Designing an antibody Fv against a bacterial P-II family nitrogen regulator

The target is a bacterial P-II family nitrogen regulator: MSEKMYKVEIITKNRKLEDLKDGLNEIGITGMTVTQVLGCGMQKGKTQYYRGNQYKLDLLPKVKVEVVVSTIPVEQVIAVAKKVLGSSEIGSGKIFVSEIQNAIRIRTGEEGPDALS

The starting Fv, numbered sequentially along each chain, is: VH: DVQLQESGPSLVKPSQTLSLTCSVTGDTDKLYSRSWIRKFPGNRLEYMGYVSRSGLVDYNPSLKSRISITRDTSKNQYYLDLNSVTTEDTATYYCANMWRGYWGQGTLVTVSA VL: DIVLTQSPATLSVTPGNSVSLSCRASQSVSSFLHWYQQKSHESPRLLIKFASYSESGIPSRFSGSGSGTDFTLSINSVETEDFGMYFCQQSLSTVYTFGGGTKLEIK

Predicted starting complex, target first:
Amino acid sequence: MSEKMYKVEIITKNRKLEDLKDGLNEIGITGMTVTQVLGCGMQKGKTQYYRGNQYKLDLLPKVKVEVVVSTIPVEQVIAVAKKVLGSSEIGSGKIFVSEIQNAIRIRTGEEGPDALS
Amino acid sequence: DVQLQESGPSLVKPSQTLSLTCSVTGDTDKLYSRSWIRKFPGNRLEYMGYVSRSGLVDYNPSLKSRISITRDTSKNQYYLDLNSVTTEDTATYYCANMWRGYWGQGTLVTVSA
Amino acid sequence: DIVLTQSPATLSVTPGNSVSLSCRASQSVSSFLHWYQQKSHESPRLLIKFASYSESGIPSRFSGSGSGTDFTLSINSVETEDFGMYFCQQSLSTVYTFGGGTKLEIK
């Protein structure tokens, strides 16, 4: 039986990170990678002035949380993220899902879903 | 094992505030969020709202003007307050973690004069 | 709100036979549809999550299928312990909604 693996990338505000981590832990996800990023999207940036010139901040500070799952349904990850991040706030975030060809645990050489623990 | 238990008065008068407590015991370090759901006579279920460990709330818009869900993480307790109740709020009230599928036993609250 | 319509309202079945319960959503919920069983005087019990994933400890005679707006819970070889109420619930919206239920009863 083929066990497909999916990477779920969640981009959201810094203040949501702890609640997102809690929600993902509740459904059994313990391994995640967090990266500080700058996001550009449909959010309105702040207008600022530097040396008399007007400029807009098109990029806002965000966090990217990455998890790779196999036995935990991707839909469950998405449902948790949507509840925690909220759907009514501007800039609530984005979720990207991609299929992963392989995962390899460096220490043991385990491959595929066995490497995800 | 995780156990959820609702507690509070079984009878509330119209126009008063219905106040319930959800107590969580067992392996509680893994259950941070709580939802409240009610079941009306006639088997209709209604999601009421949710609170996270940090206090983030999400309410059913139909209840938004009357509902408050709070928590005390030091006591591992979660609270529901529903203001200005009417007889239409008579229901069995459940606390749950809907992500893990854990529900309390439920408590019947009757609203009558 | 996303309305979930369950049919039939009551389903009478002889133990040993198989049944299918329907849940229709008023708009697509993708695969964000879950099935619960509730017996008399008990809490709801999650059976199937995300349309087709069995919850841990659920007998294999329960299975789910569908996506979008049309969903089915199937029970192969119904046992006497299976009688009770069955509800679907959607989680596509953060405002979760439930179907009106199907009562499964002995014929």

All structures and outcomes here are a structural model's predictions, plausible but not verified by measurement.

What do heavy-chain Lys30→Arg and light-chain Ser91→Asp do to predicted affinity for the target? They raise it, and this candidate becomes the running best. In CDR-H1, Lys30 only grazes target Glu26, whereas arginine rests against target Asn25, perhaps helped by its broad, flat guanidinium group. Light-chain position 91, in CDR-L3, just brushes target Ala79 before and after. The contacts point toward the arginine, but the replacements arrive together and share the credit.

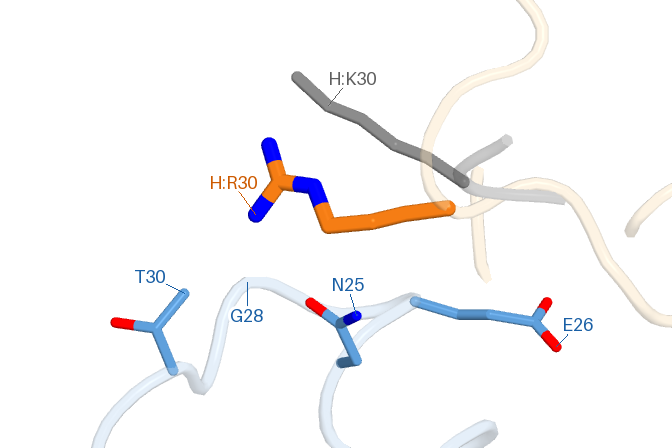
Heavy-chain Lys30→Arg is shown near target Asn25 and Glu26, with the old side chain gray, the new one orange and target residues blue. The close-ups each come from a single predicted structure, whose polar contacts are dashed; the text goes by what most predictions agree on, which may be fewer bonds.

Which better describes the candidate with heavy-chain Ser54→Tyr and light-chain Phe32→Thr and Asp91→Ser: a stronger predicted binder than the running best, or a weaker one? A far weaker one, so it is dropped. In CDR-H2, Ser54's hydrogen bond to target Asp19 gives way to tyrosine packing against target Asp22. In CDR-L1, the ring covering target Glu75, Ile78 and Ala79 becomes a small threonine against target Pro73 and Gln76. The pose shifts, and the restored Ser91's hydrogen bonds to target Gln76 apparently cannot compensate.

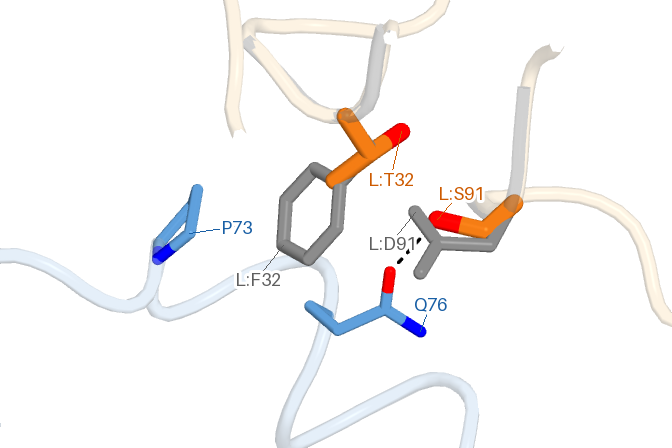
Light-chain Phe32→Thr and Asp91→Ser appear with target Pro73 and Gln76, the old binder laid onto the new pose.

Will the target be bound less tightly after heavy-chain Leu56→Ser, Trp99→Phe and Gly101→Ser? No, more tightly, the model predicts, and all three join the running best. Position 56 trades hydrophobic contact with target Val84 for a hydrogen bond to target Asp19, whose carboxylate suits a hydroxyl. In CDR-H3, Phe99 keeps tryptophan's packing against target Gly23, Glu26, Val80 and Lys83, gives up target Ile27 and a backbone hydrogen bond to target Gln76, and picks up Val84. Position 101 has no lasting contact either way. Plausibly, the ring takes over the leucine's job while Ser56 adds a polar anchor.

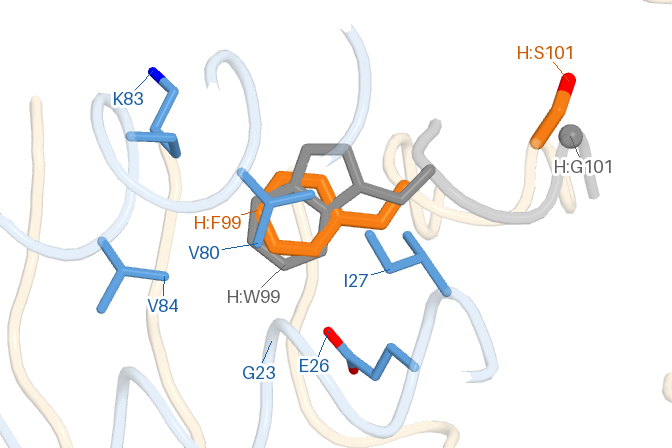
Heavy-chain Trp99→Phe and Gly101→Ser appear with target Gly23, Glu26, Ile27, Val80, Lys83 and Val84.

What happens to predicted affinity with heavy-chain Arg100→Leu and light-chain Thr94→Ser? It falls, and neither is kept. Arg100 lies against target Glu26, a natural neighbor for a positive side chain, while leucine finds no stable contact. Heavy-chain Tyr32 and Ser33 also lose their backbone hydrogen bonds to that glutamate. Light-chain Ser94 keeps the backbone bond to target Lys83 but, lacking threonine's methyl, no longer packs there.

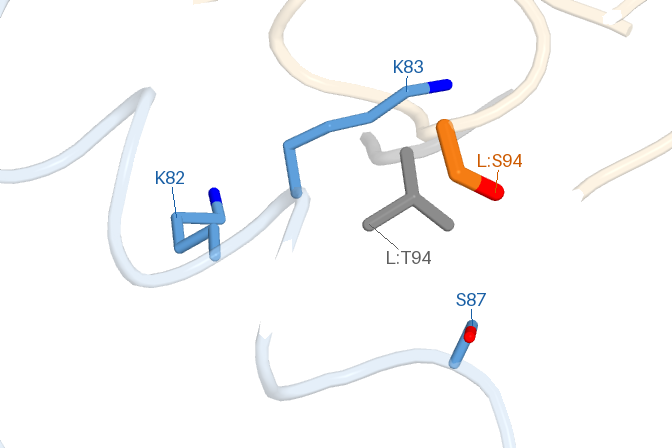
Light-chain Thr94→Ser is drawn with target Lys82, Lys83 and Ser87.

Do heavy-chain Ser33→Thr and light-chain Ser31→Gly and Leu92→Ile make a stronger predicted binder, or a weaker one? A much weaker one, so the running best stands. Ser33 bonds to target Glu26 through both backbone and side chain, yet threonine hardly reaches it, possibly because its extra methyl spoils the fit. Glycine has no hydroxyl to continue Ser31's hydrogen bond to target Glu75. Ile92 preserves the backbone bond to target Lys82, leaving the lost serines as the likelier causes.

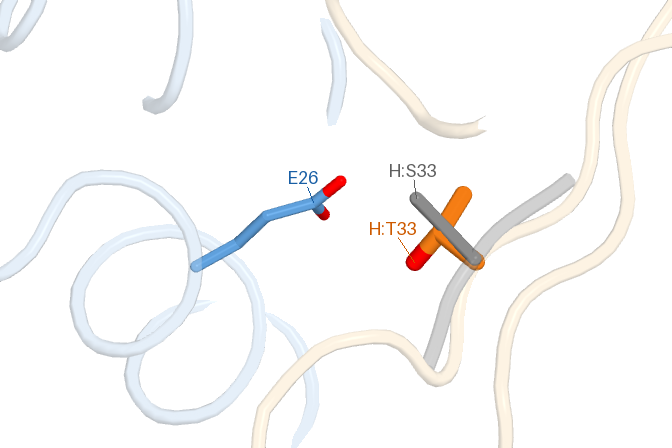
Heavy-chain Ser33→Thr is shown beside target Glu26.

Is the target expected to be held less tightly after heavy-chain Tyr50→Glu and light-chain Phe32→Asn? Yes, far less tightly, and both are discarded. Glu50, in CDR-H2, still lies against target Lys83 and even adds a salt bridge. But the small, polar Asn32 merely skims target Ala79, where phenylalanine covered a patch of helix, and heavy-chain contacts with target Asp19, Asn25 and Val84 are lost. A new charge pair seems poor payment for two aromatic rings.

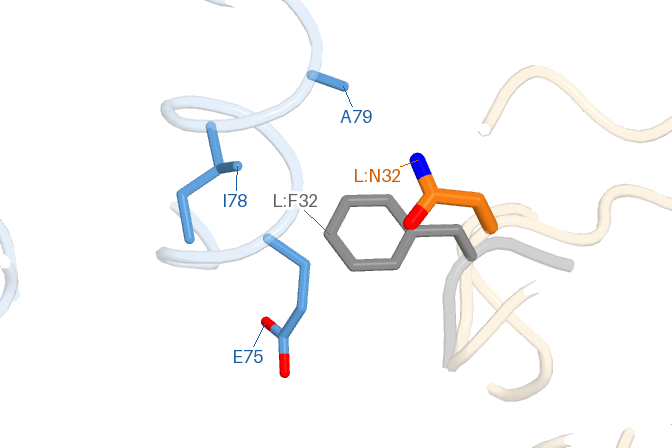
Light-chain Phe32→Asn appears with target Glu75, Ile78 and Ala79.

What do heavy-chain Arg53→Lys and light-chain Tyr96→Met do to computed affinity? They lower it sharply and are left behind. Lysine keeps the charge but loses Arg53's salt bridge to target Asp22, suggesting that arginine's reach and forked tip matter. Methionine scarcely meets target Lys83, against which Tyr96 laid its ring. Hydrogen bonds from heavy-chain Tyr32 and Ser33 to target Glu26 disappear too.

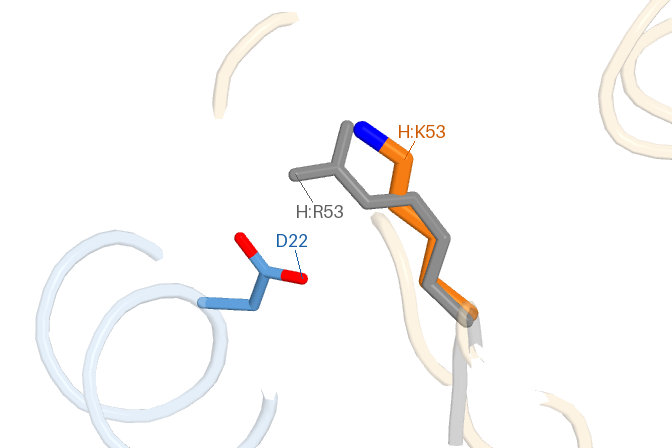
Heavy-chain Arg53→Lys is drawn beside target Asp22.

Which describes the candidate with heavy-chain Tyr50→Phe and light-chain Tyr53→Phe: stronger than the running best, or weaker? Neither; it is predicted to bind about equally, and the running best keeps its tyrosines. The heavy-chain ring still meets target Lys83, and the light-chain ring, in CDR-L2, still meets target Pro73. Both hydroxyls therefore look dispensable.

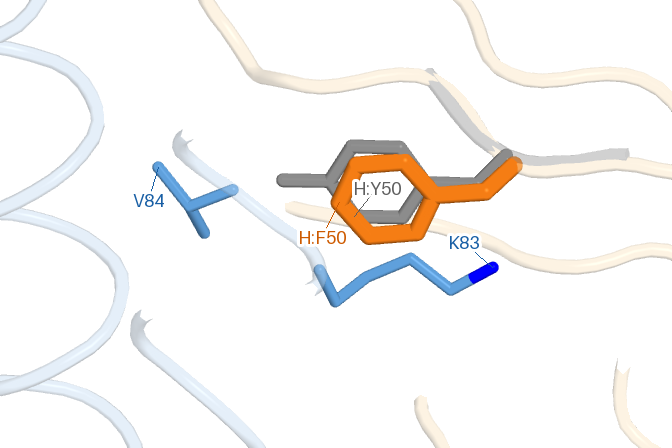
Heavy-chain Tyr50→Phe is shown with target Lys83 and Val84.

Will modelled binding be looser after heavy-chain Arg30→Phe and light-chain Phe32→Leu and Leu92→Ile? Yes, and the candidate is set aside. In the running best, Arg30 packs against target Asn25 and donates a hydrogen bond to its backbone, a bond that a phenyl ring cannot supply. Leu32 keeps target Glu75 but exchanges target Ile78 and Ala79 for Pro73 and Gln76. Ile92 loses the backbone bond to target Lys82; since the same replacement retained it earlier, the accompanying changes may be responsible.

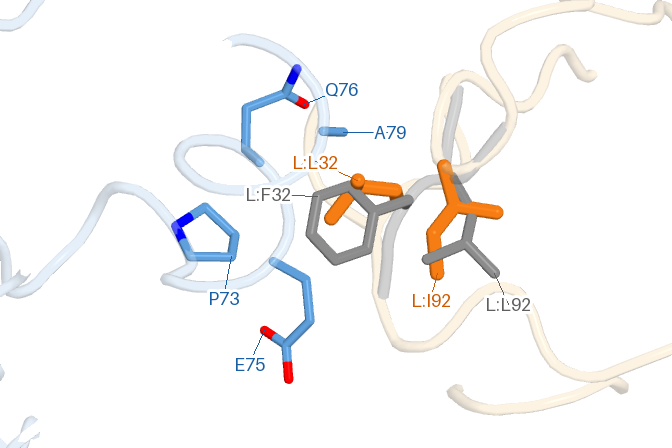
Light-chain Phe32→Leu and Leu92→Ile appear with target Pro73, Glu75, Gln76 and Ala79, the old binder laid onto the new pose.

How does predicted affinity respond to heavy-chain Tyr32→Glu and Phe99→Tyr? It drops steeply, so neither carries forward. The model cannot place this candidate reliably, leaving only the old contacts to reason from. Tyr32 lies against target Asp22 and Glu26, which would probably repel a glutamate. Phe99 sits partly against target Val80 and Val84, where a hydroxyl may lack a partner.

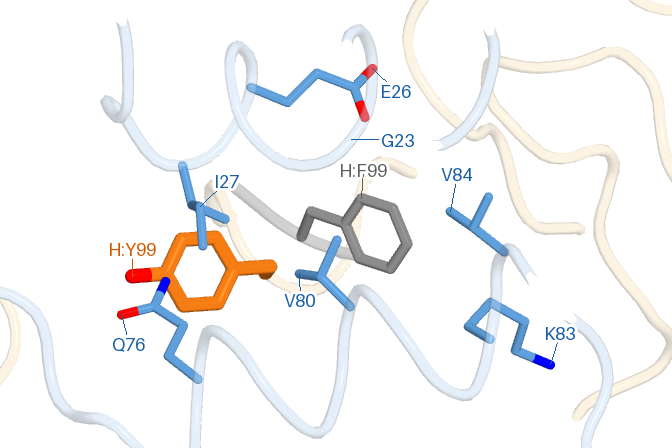
Heavy-chain Phe99→Tyr, laid onto the earlier design's pose, is shown near target Gly23, Glu26, Val80 and Val84.

With heavy-chain Arg30→Lys, Phe99→Tyr and Arg100→Leu, should we expect a stronger binder or a weaker one? A weaker one by prediction, leaving the running best unchanged. Lys30 lets go of target Asn25, and Leu100 of target Glu26. Tyr99 hydrogen-bonds to that glutamate's backbone and packs against target Glu26 and Ile27, abandoning target Gly23, Val80, Lys83 and Val84. Its hydroxyl may draw the ring away from the valines, though its share of the loss is not isolated.

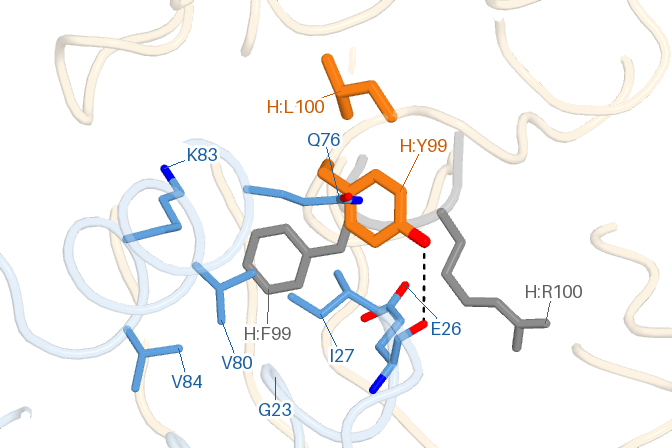
Heavy-chain Phe99→Tyr and Arg100→Leu are drawn with target Glu26, Ile27, Val80, Lys83 and Val84.

Will the target be bound less tightly after light-chain Asp91→His and Tyr96→Ala? Yes, much less tightly in the model, and both are dropped. Histidine, like the aspartate, makes only glancing contact. Alanine is too short to replace Tyr96 against target Lys83, and light-chain Thr94 stops packing there as well. Uncovering that lysine is the likeliest explanation.

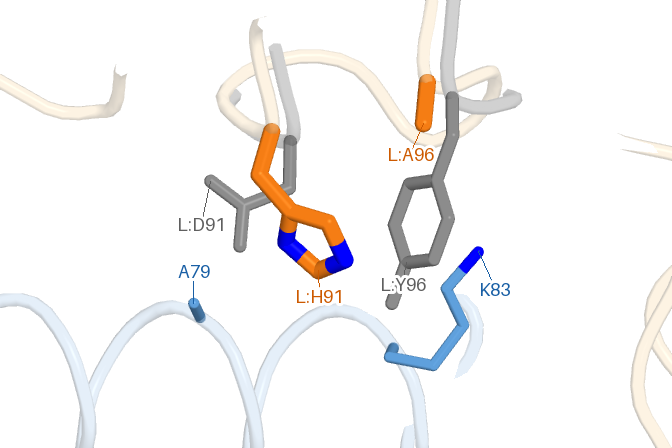
Light-chain Asp91→His and Tyr96→Ala appear with target Ala79 and Lys83.

What do heavy-chain Tyr50→Val, Arg53→Lys and Ser54→Thr do to expected affinity? They lower it greatly, and none is retained. No dependable pose emerges, so the new contacts are unknown. The original CDR-H2 residues provide packing against target Lys83, a salt bridge to target Asp22 and a hydrogen bond to target Asp19, respectively. Disturbing them together may leave the loop without a hold.

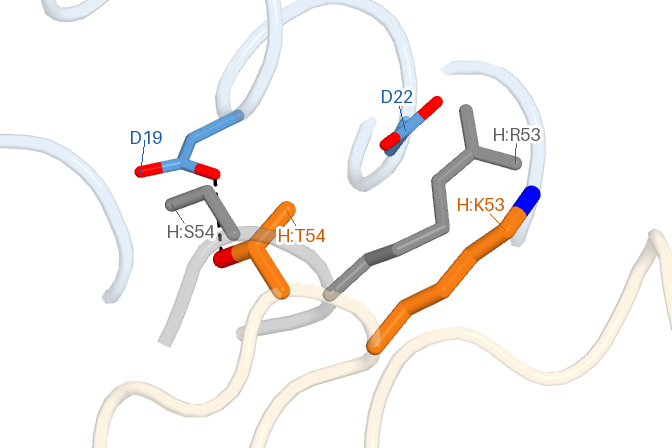
Heavy-chain Ser54→Thr and Arg53→Lys are shown with target Asp19 and Asp22.

Is the candidate with heavy-chain Leu31→Ile and Val57→Ile and light-chain Thr94→Ser a stronger predicted binder, or a weaker one? Far weaker, and it is rejected. Its placement is uncertain, and the old contacts do not explain so large a loss: Leu31 only brushes target Glu26, Val57 has no consistent contact, and just Thr94 engages target Lys83. The isoleucines might alter the shape of their loops.

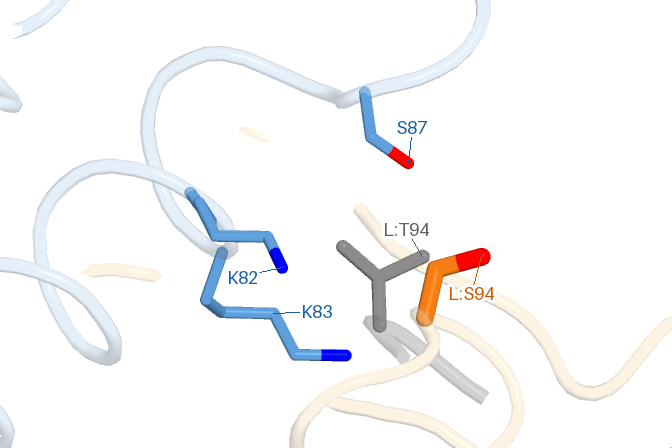
Light-chain Thr94→Ser, laid onto the earlier design's pose, appears with target Lys82, Lys83 and Ser87.

Does the predicted grip loosen after heavy-chain Tyr50→Leu and Phe99→Tyr? Yes, severely, and the running best stays. Without a trustworthy pose, we can only infer why. Leucine lacks the flat face that tyrosine or phenylalanine at position 50 offers target Lys83, while Tyr99 again brings a polar group to a ring that sat against target Val80 and Val84.

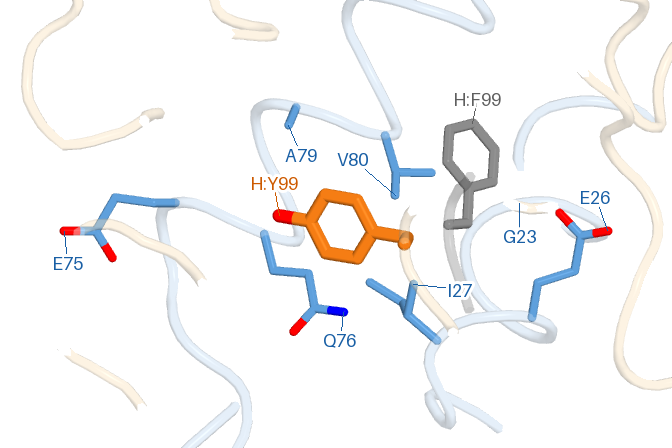
Heavy-chain Phe99→Tyr, laid onto the earlier design's pose, is drawn near target Gly23, Glu26, Ile27, Gln76 and Val80.

What becomes of computed affinity with heavy-chain Tyr32→Asn and Ser56→Lys? It falls a long way, and neither is adopted. Lys56 turns the hydrogen bond with target Asp19 into a salt bridge, but Asn32 loses tyrosine's hold on target Asp22 and Glu26. The binder shifts, breaking hydrogen bonds from heavy-chain Ser33 to target Glu26 and from heavy-chain Tyr47 to target Lys83. Again, an added charge pair apparently fails to offset wider losses.

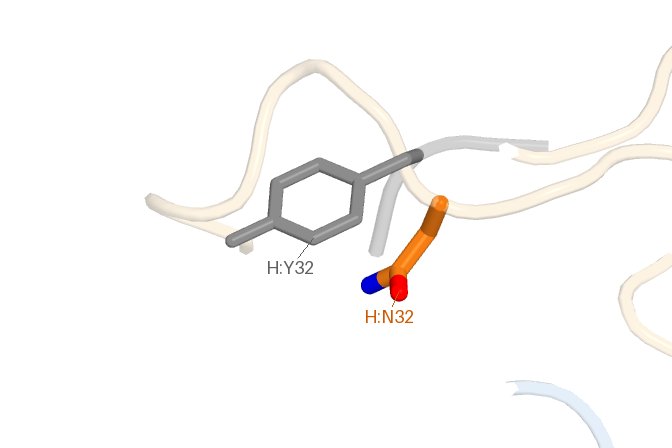
Heavy-chain Tyr32→Asn is shown with the old binder laid onto the new pose and no target residue near enough to draw.

Which better describes the candidate with heavy-chain Tyr32→Phe and Val57→Ile: a stronger predicted binder, or a weaker one? A much weaker one, and it is not kept. The model settles on no reliable pose. Tyr32's hydroxyl may matter beside target Asp22 and Glu26, although its hydrogen bond there is a backbone one. Alternatively, Ile57 may distort CDR-H2, since both candidates carrying it fare badly. The contacts cannot decide between these readings.

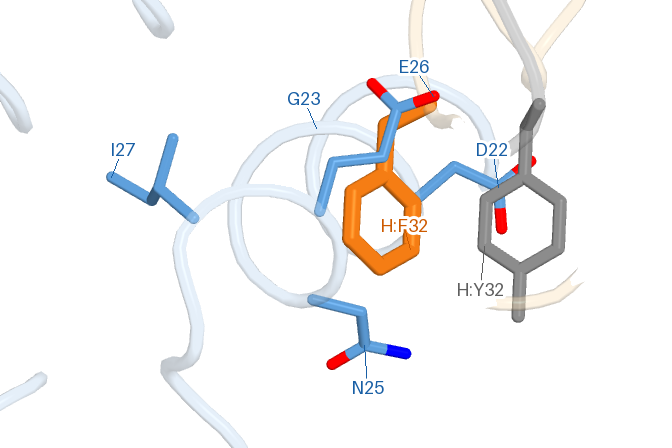
Heavy-chain Tyr32→Phe, laid onto the earlier design's pose, appears with target Asp22, Asn25 and Glu26.

The best design overall comes from the third candidate and is predicted to bind far better than the start. It carries heavy-chain Lys30→Arg, Leu56→Ser, Trp99→Phe and Gly101→Ser, with light-chain Ser91→Asp: VH: DVQLQESGPSLVKPSQTLSLTCSVTGDTDRLYSRSWIRKFPGNRLEYMGYVSRSGSVDYNPSLKSRISITRDTSKNQYYLDLNSVTTEDTATYYCANMFRSYWGQGTLVTVSA VL: DIVLTQSPATLSVTPGNSVSLSCRASQSVSSFLHWYQQKSHESPRLLIKFASYSESGIPSRFSGSGSGTDFTLSINSVETEDFGMYFCQQDLSTVYTFGGGTKLEIK

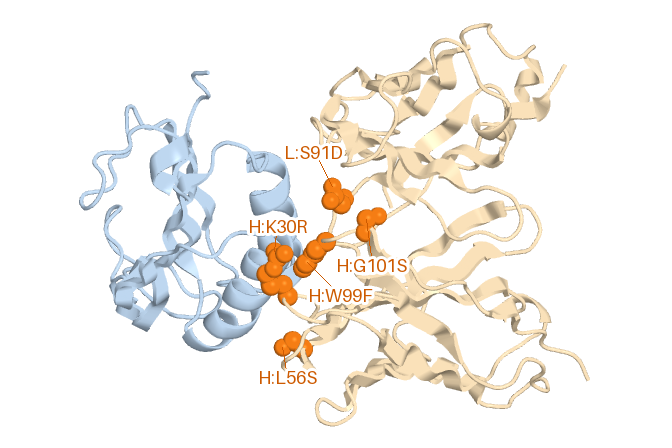
The whole final complex shows the target in pale blue, the binder in pale orange and the side chains that differ from the start as orange spheres.

So what does this target want from a binder? Along the acidic helix bearing target Asp19, Asp22 and Glu26, the predictions favor small hydrogen-bonding side chains and arginines. Heavy-chain Ser52, Ser54 and Ser56 meet target Asp19, heavy-chain Arg53 pairs with target Asp22, heavy-chain Arg30 holds target Asn25, and heavy-chain Tyr32, Ser33, Asn97 and Arg100 surround target Glu26.

On the helix running from target Glu75 to Val84, they favor aromatic rings. Heavy-chain Phe99 spans both helices, light-chain Phe32 and Phe50 cover the area around target Glu75 and Ala79, and light-chain Tyr96 joins a tyrosine or phenylalanine at heavy-chain position 50 against target Lys83. Heavy-chain Tyr47 and Asp58 give that lysine polar partners.

The predictions disfavor trading these rings for smaller side chains, even when a salt bridge is gained, adding a hydroxyl to heavy-chain Phe99, and assuming that lysine can stand in for arginine or threonine for serine. Because every candidate combines replacements, each preference at a single position remains an inference.